Side-chain replacements in an antibody Fv against an Acinetobacter Sel1 repeat protein

The antibody covers a mostly helical surface of this Acinetobacter Sel1 repeat protein. Its light chain lies along the target's first helix and the loop that follows, while its heavy chain spans the next helix and reaches an acidic patch beyond.

Target sequence: MEIATKCAYEAEEYASEWGYIAQYDLAMTFRNLDIHHRAIYWLIIAARNGDPDAAKDINNLYGIDLKIQ

Starting antibody: VH: QVQLQQSGSELVRPGASVKLSCKASGYTFTSSYMHWVKQRPGQGLEWIGTIRASSGATYYDEKFKNKATLTVDTSSSTAFMQLSSLTSEDSAVYFCTRSPPNLLFSFSFEYWGQGTLVTVSA VL: QAVVTQESALTTSPGETVTLTCRSSTGDLALVHLSNWVQEKPDHFFTGLIGDLLNRAPGVPARFSGSLIGHKAALTITGAQTEDESVYFCALRYKDSTVFGGGTKLTVL

Structure prediction before any mutation:
């Protein structure tokens, strides 16, 4: 969907300032749009910021074993 | 279809705590957010916080982060809100409302519970 | 803290088109401030009207539409009906939080 894609890319201008709930949601939006490199990027950010679903999903969806320090 | 059944009215004393429940049915509980909203007479709606049912991840409005605690029990598809250290300012109707899955930035307030009246009286 | 402002009251007539607006104290809205619209019927009966990406919730009549007009969120009722007499709240997202407007009382005479 073109509107959802436009919204997702607009959101990236602000999303580094967000908490992990909204960052996870942005990642899932990119995943639903099949824009996986952006989904992975925001999953890593959300997981780093403490999102427990992002930490699980980065491995479950993409096979990435992320170490959170 | 989708139903959110909230617990019954509470009459409580100042300083006490209360735990409100919101039992969900008609959708996959763990794929959605549950929000809690406060309505005092003549004062509109205040968003309290959000819980992601899959993991229990929460976020609270600043005004409520030391007042409300959100939890879920996925085995019973029930969301809970505990309100602590009650004062007369906490007298209100409290609603649960759910966001469907796959929304950009995870919110829509499609379905609402019927509300739970909490009255804090000395 | 952001304040979300709505008209306190509007009056319309059956068959007329009416537009309710929703403004942020933080400035003009963009698509990332994703607005939601909720209807309250008299018995604390709340239903969602407009959700994420300005989509109508399931079962909402087609006369309801959400939009951005002049960088404000707007709810338009095209051909208002007497049953549309209600209080309408908008909600705007600010990062991880949400702020509701004060509500607009719509009277249909």
């Amino acid at each position: 969907m073109e509107i959802a894609t436009k919204c997702a890319y607009e959101a990236e201008e602000y999303a580094s300032e967000w908490g992990y709930i909204a960052q996870y949601d942005l990642a899932m939006t990119f995943r639903n749009l099949d824009i996986h490199h952006r989904a992975i990027y925001w999953l890593i950010i959300a997981a780093r910021n403490g999102d427990p679903d992002a930490a699980k999903d980065i491995n479950n969806l993409y096979g990435i074993d992320l170490k959170i320090q | 279809q989708v139903q959110l059944q909230q617990s019954g009215s509470e009459l409580v004393r100042p300083g006490a705590s209360v735990k409100l429940s919101c039992k969900a049915s008609g959708y996959t509980f763990t794929s959605s957010y549950m929000h809690w909203v406060k309505q005092r007479p003549g004062q509109g709606l205040e968003w309290i916080g959000t819980i992601r049912a899959s993991s229990g991840a929460t976020y609270y409005d600043e005004k409520f982060k030391n007042k409300a605690t959100l939890t879920v029990d996925t085995s019973s598809s029930t969301a809970f809100m505990q309100l602590s250290s009650l004062t007369s300012e906490d007298s209100a109707v409290y609603f649960c409302t759910r966001s469907p899955p796959n929304l950009l930035f995870s919110f829509s307030f499609e379905y609402w519970g019927q509300g739970t009246l909490v009255t804090v009286s000395a | 803290q952001a304040v979300v402002t709505q008209e306190s009251a509007l009056t319309t007539s059956p068959g007329e088109t009416v537009t309710l607006t929703c403004r942020s104290s933080t400035g003009d809205l963009a698509l990332v401030h994703l607005s939601n619209w909720v209807q309250e019927k008299p018995d604390h009966f709340f239903t969602g009207l407009i959700g994420d990406l300005l989509n109508r919730a399931p079962g909402v009549p087609a006369r309801f539409s959400g939009s951005l007009i002049g960088h404000k969120a707007a709810l338009t009722i095209t051909g208002a009906q007497t049953e549309d007499e209600s209080v309408y709240f908008c909600a705007l997202r600010y990062k991880d939080s949400t702020v509701f407007g004060g509500g607009t009382k719509l009277t249909v005479l």

All structures here are models, and whether a replacement strengthens, weakens or maintains binding is computed rather than measured. Numbering is sequential along each chain. H: and L: mark the antibody's heavy and light chains, and unprefixed residues belong to the target. Each mutant is made from, and compared with, the best design so far, called the baseline.

Mutant 1. H:p.Leu104Asp + H:p.Phe105Ser, both in CDR-H3, is predicted to be very harmful. H:Leu104 trades its contact with Thr29 for a backbone hydrogen bond to Asn32. H:Phe105 rests against Ala11, Trp18 and Leu26, whereas serine only grazes Asn32, and the antibody moves on the target. Leaving that hydrophobic patch uncovered is a plausible cost, though the pair cannot be separated.

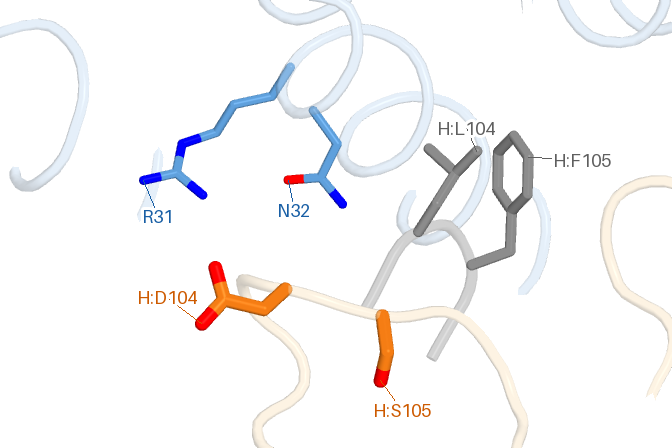
H:p.Leu104Asp + H:p.Phe105Ser near Arg31 and Asn32, with the old binder overlaid on the new pose, old side chains gray, new ones orange and target residues blue. Only one of the repeated predictions is pictured each time, with dashes for its possible hydrogen bonds; some don't hold up in repeat predictions, and the text doesn't count them.

Mutant 2. H:p.Phe105Leu + L:p.Arg93Tyr underperforms in silico. Of the phenylalanine's three partners, the smaller leucine retains only Trp18. In CDR-L3, tyrosine still meets Ala22 but lacks the charge for the arginine's salt bridge to Asp25. Either loss could matter.

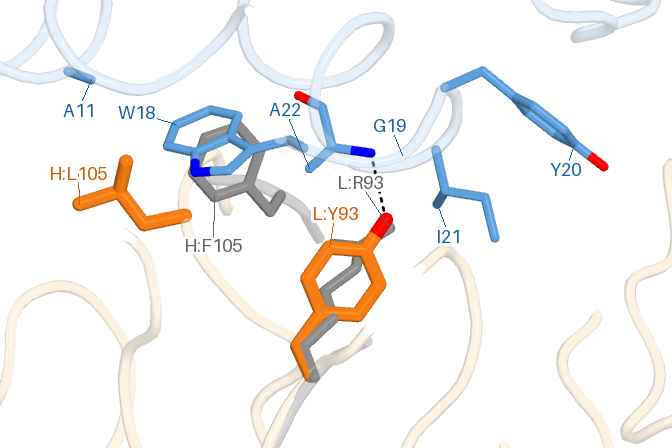
H:p.Phe105Leu + L:p.Arg93Tyr near Ala11, Trp18 and Ala22, with the old binder overlaid on the new pose.

Mutant 3. H:p.Ser55Trp + H:p.Thr58Ile, in CDR-H2, is inferior by the score. Tryptophan leans on Pro52 but gives up the serine's hydrogen bond to Asp53, while H:58 loses its faint contact with Tyr20 and Ile21. A small hydroxyl probably suits the acidic patch better than a bulky ring.

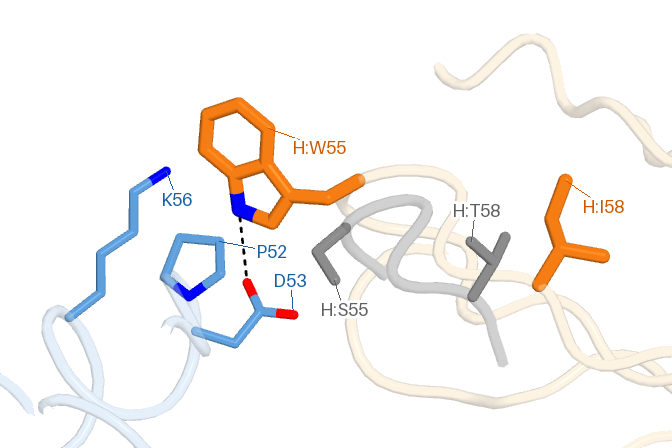
H:p.Ser55Trp + H:p.Thr58Ile with Pro52, Asp53 and Lys56.

Mutant 4. H:p.Arg52Thr + L:p.Arg93His underperforms badly in silico, and the complex cannot be modelled reliably. In the baseline, H:Arg52 of CDR-H2 lies against Tyr24 and forms salt bridges with Asp51 and Asp53, while L:Arg93 pairs with Asp25. Short threonine and mostly neutral histidine are unlikely to satisfy these three carboxylates.

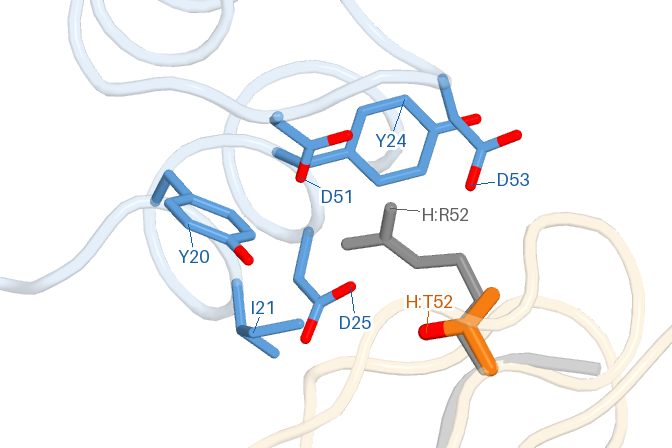
H:p.Arg52Thr with Tyr24, Asp25, Asp51 and Asp53, the mutant overlaid on the baseline's pose.

Mutant 5. H:p.Asn102Gly + L:p.Leu53Thr is predicted to be harmful. H:102, in CDR-H3, makes no consistent contact in either form. L:Leu53, in CDR-L2, covers Ala4 and Cys7 on the first helix, and the shorter, more polar threonine does not. That lost nonpolar contact is the visible suspect.

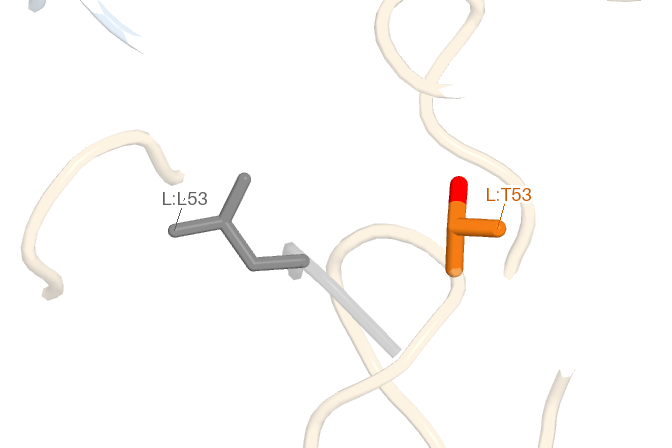
L:p.Leu53Thr, with the old binder overlaid on the new pose and no target residue near enough to draw.

Mutant 6. L:p.Leu29Val + L:p.Ala30Leu, in CDR-L1, outperforms the baseline in silico. L:29 stays clear of the target, but leucine at L:30 reaches Glu10, which alanine does not. Extra coverage of the first helix may explain the gain, although the valine could also contribute. Both replacements enter the baseline.

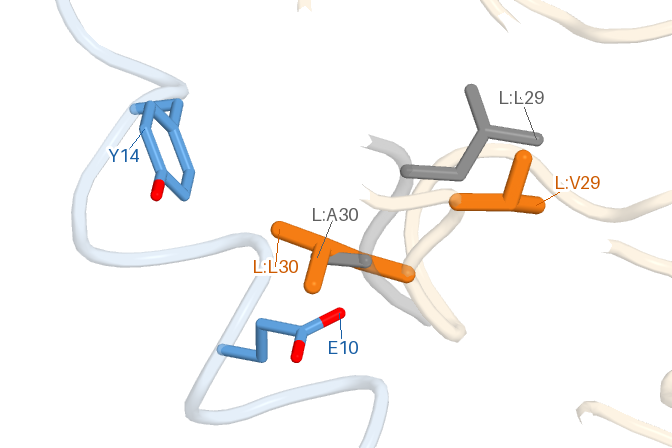
L:p.Leu29Val + L:p.Ala30Leu with Glu10 and Tyr14.

Mutant 7. H:p.Arg52Leu + H:p.Leu103Thr is far inferior by the score and yields no trustworthy placement. Baseline H:Leu103, in CDR-H3, hydrogen-bonds to Asn32 through its backbone, and H:Arg52 bridges Asp51 and Asp53. Leucine cannot form such salt bridges, and a second large setback involving this arginine suggests that it anchors the complex.

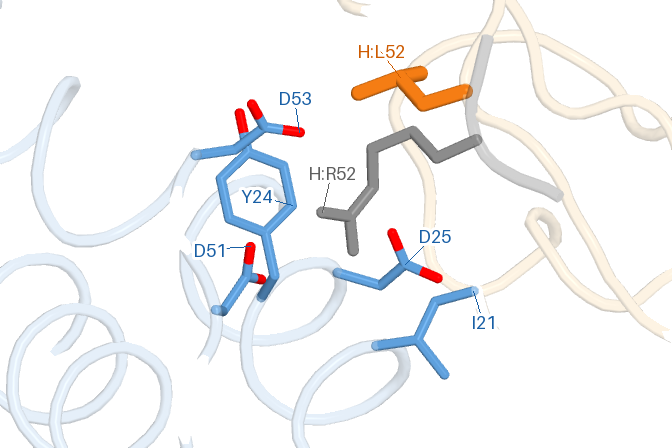
H:p.Arg52Leu with Tyr24, Asp51 and Asp53.

Mutant 8. H:p.Ser55Thr + H:p.Phe105Tyr looks conservative, yet is predicted to be severely harmful. Threonine touches Pro52 and Asp53 without the serine's hydrogen bond. H:Phe105, which in this baseline sits against Cys7, Ala8 and Thr29, gives way to a tyrosine that lies on Asp25 and bonds to Thr29 through its backbone. Both sites may be sensitive to even one added methyl or hydroxyl.

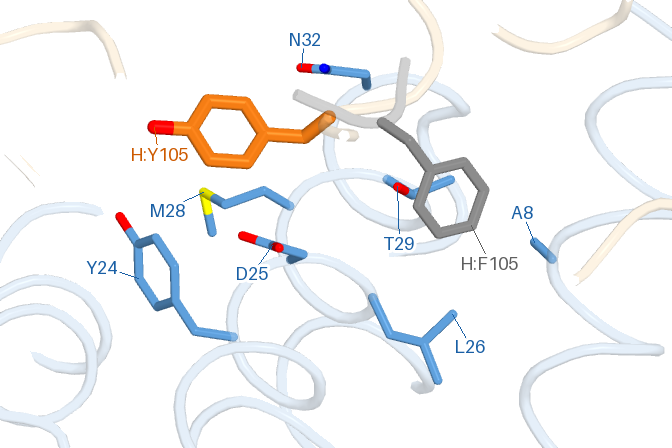
H:p.Phe105Tyr with Ala8, Asp25, Leu26 and Thr29.

Mutant 9. H:p.Leu103Ile + L:p.Leu31Ile is inferior by the score. H:103 loses its backbone bond to Asn32 and merely brushes the target. In CDR-L1, L:Leu31 covers Ile3, Lys6 and Cys7 and makes a backbone bond to Glu10, whereas isoleucine meets only Tyr14. The two amino acids are isomers, so shape, particularly branching close to the backbone, is the likely issue.

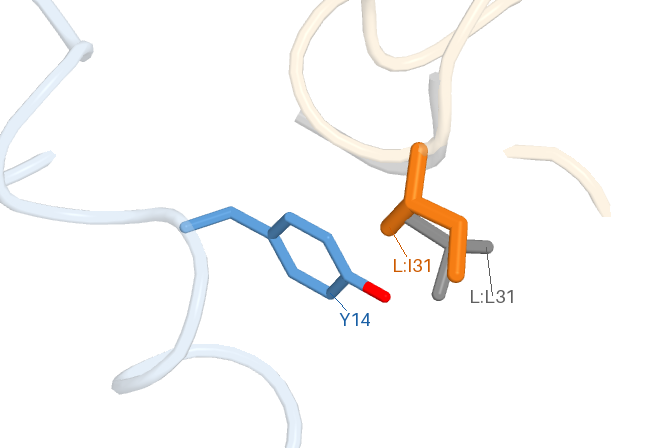
L:p.Leu31Ile with Tyr14, the old binder overlaid on the new pose.

Mutant 10. H:p.Leu104Asp + L:p.Val32Pro underperforms by a wide margin in silico. H:104 leaves Ala4 and only skims Asp25 and Thr29. L:Val32, in CDR-L1, contacts Glu10, Ala11 and Trp18 and has a backbone bond to Glu10, all of which disappear as the antibody repositions. Proline is rigid and has no amide hydrogen, so it may disrupt this loop's fit, but its share is not isolated.

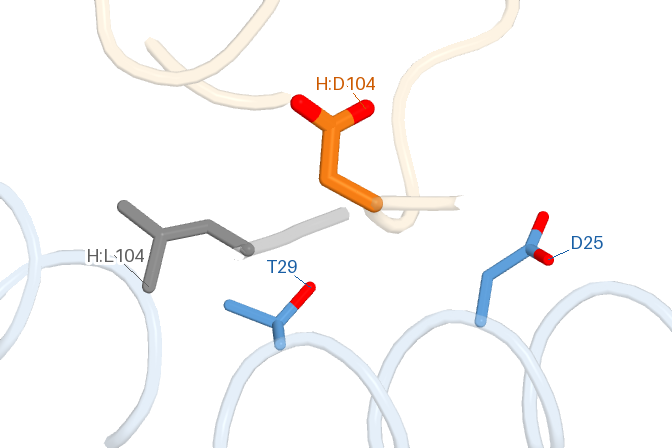
H:p.Leu104Asp with Asp25 and Thr29, the old binder overlaid on the new pose.

Mutant 11. H:p.Tyr33Phe + H:p.Asn102His is predicted to be strongly harmful. In CDR-H1, phenylalanine lies against Ile21 and Asp25 but lacks the hydroxyl with which tyrosine bonds to Asp25. The histidine adds just a glancing contact with Asn32. A covered carboxylate deprived of a hydrogen-bond donor is the likeliest explanation.

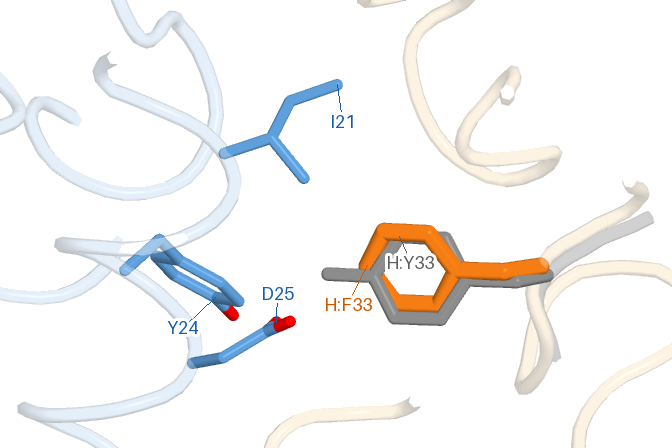
H:p.Tyr33Phe with Ile21, Tyr24 and Asp25.

Mutant 12. L:p.Leu30Gln + L:p.Asp96Ser underperforms in silico. Glutamine lets go of Glu10 and scarcely reaches Tyr14. L:Asp96, in CDR-L3, hydrogen-bonds to the backbone of Gly19, Ile21 and Ala22, and serine keeps none of this. A carboxylate suits the free amide groups at the start of a helix, and a new salt bridge from L:Lys95 to Glu17 apparently does not offset the losses.

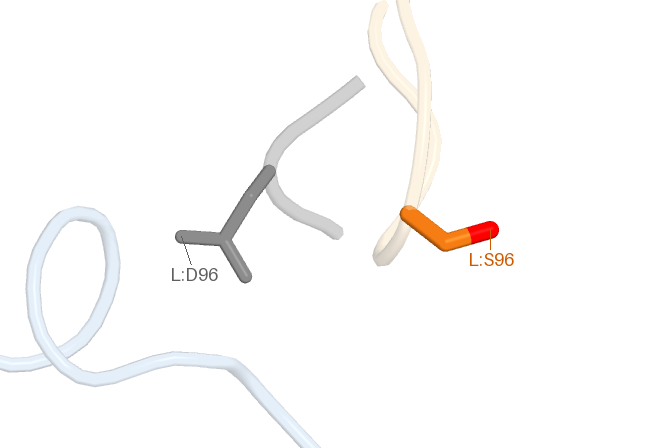
L:p.Asp96Ser, with the old binder overlaid on the new pose and no target residue close enough to show.

Mutant 13. H:p.Asn102Gly + L:p.Thr98Trp is superior by the score. Neither H:102 nor L:98, in CDR-L3, holds a contact before or after. Nearby, H:Leu103 gains contact with Asp25 and a backbone bond to Thr29, and H:Leu104 takes over Cys7 from H:Phe105. Glycine's flexibility might let CDR-H3 resettle, but the same replacement is part of the inferior mutant 5, so credit stays with the pair. Both are carried forward.

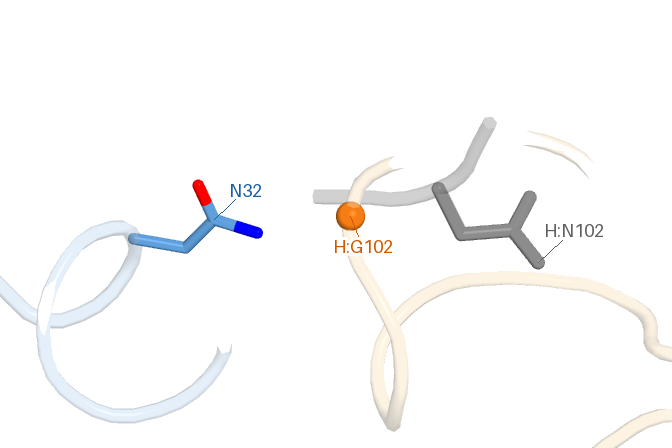
H:p.Asn102Gly with Asn32.

Mutant 14. H:p.Pro101Gln + H:p.Gly102Glu, in CDR-H3, is predicted to be harmful. H:101 remains off the target, glutamate reaches Met28, and H:Leu104 adds Ala8, while L:Asp96 loses some contact with Ile21. These changes hardly explain the result. Altered loop geometry or another acid near Asp25 could be responsible.

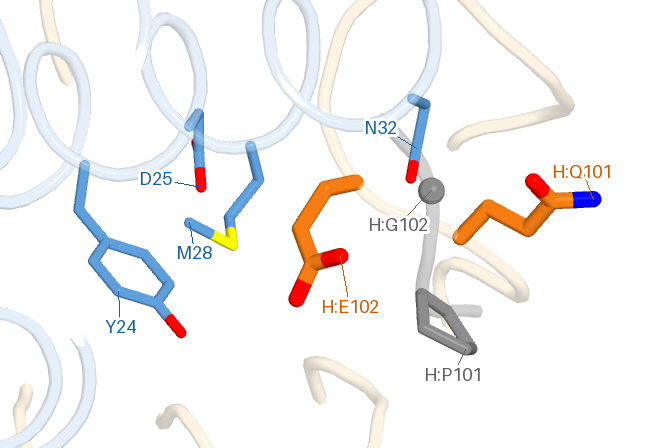
H:p.Pro101Gln + H:p.Gly102Glu with Tyr24, Asp25, Met28 and Asn32.

Mutant 15. H:p.Leu104Asp + L:p.Ser97Met is predicted to be helpful. Aspartate leaves Cys7 and hydrogen-bonds to Asn32, while H:Phe105 moves from Asn32 and Leu33 to Ile3 and Cys7. Polar thus meets polar, and the ring finds nonpolar partners. L:97, in CDR-L3, contacts nothing on the target in either form, though it may act indirectly. The same aspartate appears in the far inferior mutants 1 and 10, so its effect seems to depend on the accompanying replacement and the baseline. Both changes are kept.

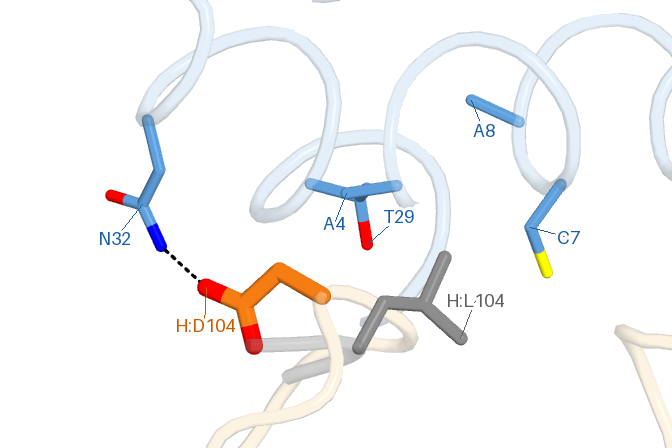
H:p.Leu104Asp with Cys7, Thr29 and Asn32.

Mutant 16. H:p.Arg52Met + H:p.Leu103Phe is inferior by the score. Methionine loses both salt bridges and makes only fleeting contact with Tyr24 and Asp53. At H:103, phenylalanine keeps Asp25, Leu26 and the backbone bond to Thr29, and exchanges Trp18 for Cys7 and Ala8, while H:Phe105 and L:Val32 lose Cys7. The ring's broader reach does not appear to compensate for the missing charge.

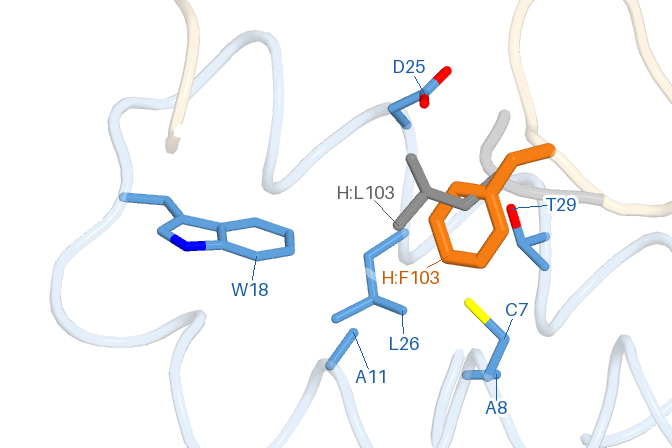
H:p.Leu103Phe with Cys7, Ala8, Trp18, Asp25, Leu26 and Thr29.

Mutant 17. H:p.Thr58Leu + L:p.Leu54Met is predicted to be harmless, with no clear gain. H:58 still only brushes Tyr20 and Ile21, and methionine in CDR-L2 meets Ile3 as leucine does. These peripheral positions seem tolerant. The baseline is unchanged.

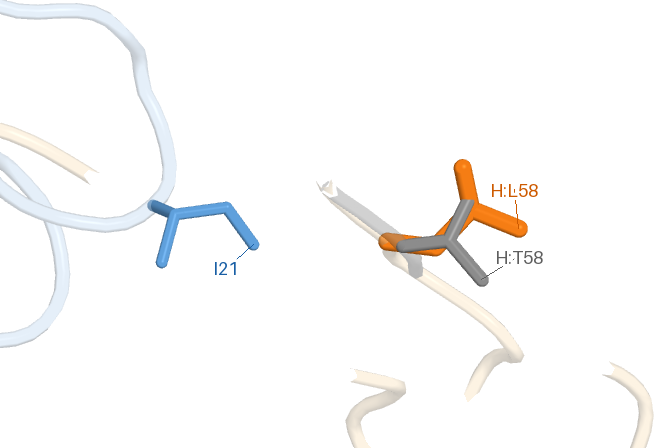
H:p.Thr58Leu with Ile21.

Mutant 18. L:p.Val32Leu + L:p.Lys95Gln is roughly level with the baseline by the score. L:32 swaps Cys7 and Trp18 for Glu10, Ala11 and Tyr14, with a backbone bond to Glu10. Glutamine in CDR-L3 lies against Trp18 just as lysine does. Neighbouring CDR-L1 residues gain contacts while H:Phe105 and L:Leu54 lose theirs near Ile3, which looks like an even trade. Neither replacement is adopted.

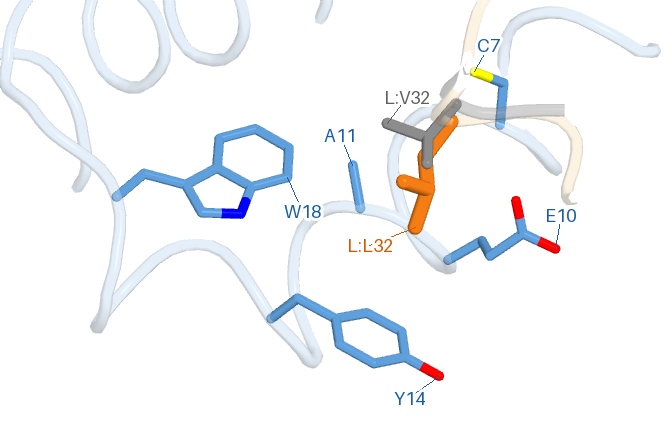
L:p.Val32Leu with Cys7, Glu10, Ala11, Tyr14 and Trp18.

The best design is mutant 15, which far outperforms the starting antibody in silico and has a confidently modelled interface. It carries H:p.Asn102Gly + H:p.Leu104Asp + L:p.Leu29Val + L:p.Ala30Leu + L:p.Ser97Met + L:p.Thr98Trp.

Final antibody: VH: QVQLQQSGSELVRPGASVKLSCKASGYTFTSSYMHWVKQRPGQGLEWIGTIRASSGATYYDEKFKNKATLTVDTSSSTAFMQLSSLTSEDSAVYFCTRSPPGLDFSFSFEYWGQGTLVTVSA VL: QAVVTQESALTTSPGETVTLTCRSSTGDVLLVHLSNWVQEKPDHFFTGLIGDLLNRAPGVPARFSGSLIGHKAALTITGAQTEDESVYFCALRYKDMWVFGGGTKLTVL

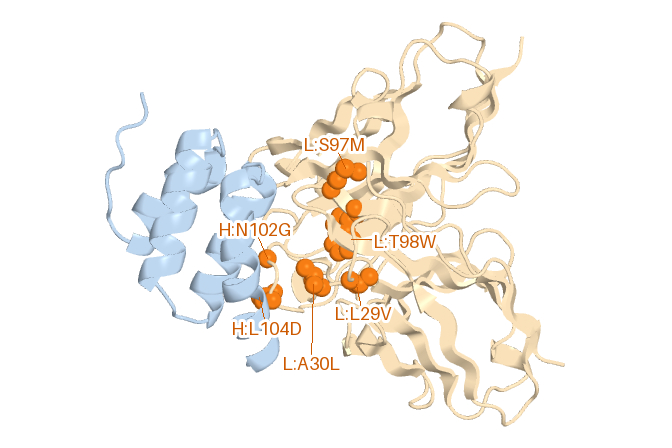
The final complex, with the target pale blue, the antibody pale orange and side chains that differ from the start as orange spheres.

What the predictions favor against this target, bearing in mind that replacements always come in pairs, begins with partners for its aspartates. Asp51 and Asp53 call for a long positive side chain, H:Arg52, with small hydroxyls at H:Ser54 and H:Ser55. Asp25 takes the hydroxyl of H:Tyr33, the charge of L:Arg93 and, in the final model, the backbone of H:Gly102. L:Asp96 supplies a carboxylate for the backbone at Gly19, Ile21 and Ala22.

The nonpolar surface is best served by H:Phe105 and L:Leu31 around Ile3 and Cys7, H:Leu103 against Trp18 and Leu26, and valine or leucine at L:32. Aspartate at H:104 can engage Asn32, but features in a gain only alongside L:Met97 and the earlier adopted changes. H:58, L:54 and L:95 appear to allow some variation.

The predictions argue against removing either arginine, dropping the H:Tyr33 hydroxyl or the L:Asp96 carboxylate, enlarging H:Ser55, replacing H:Phe105, shortening L:Leu53, or putting proline at L:32 or isoleucine at H:103 and L:31.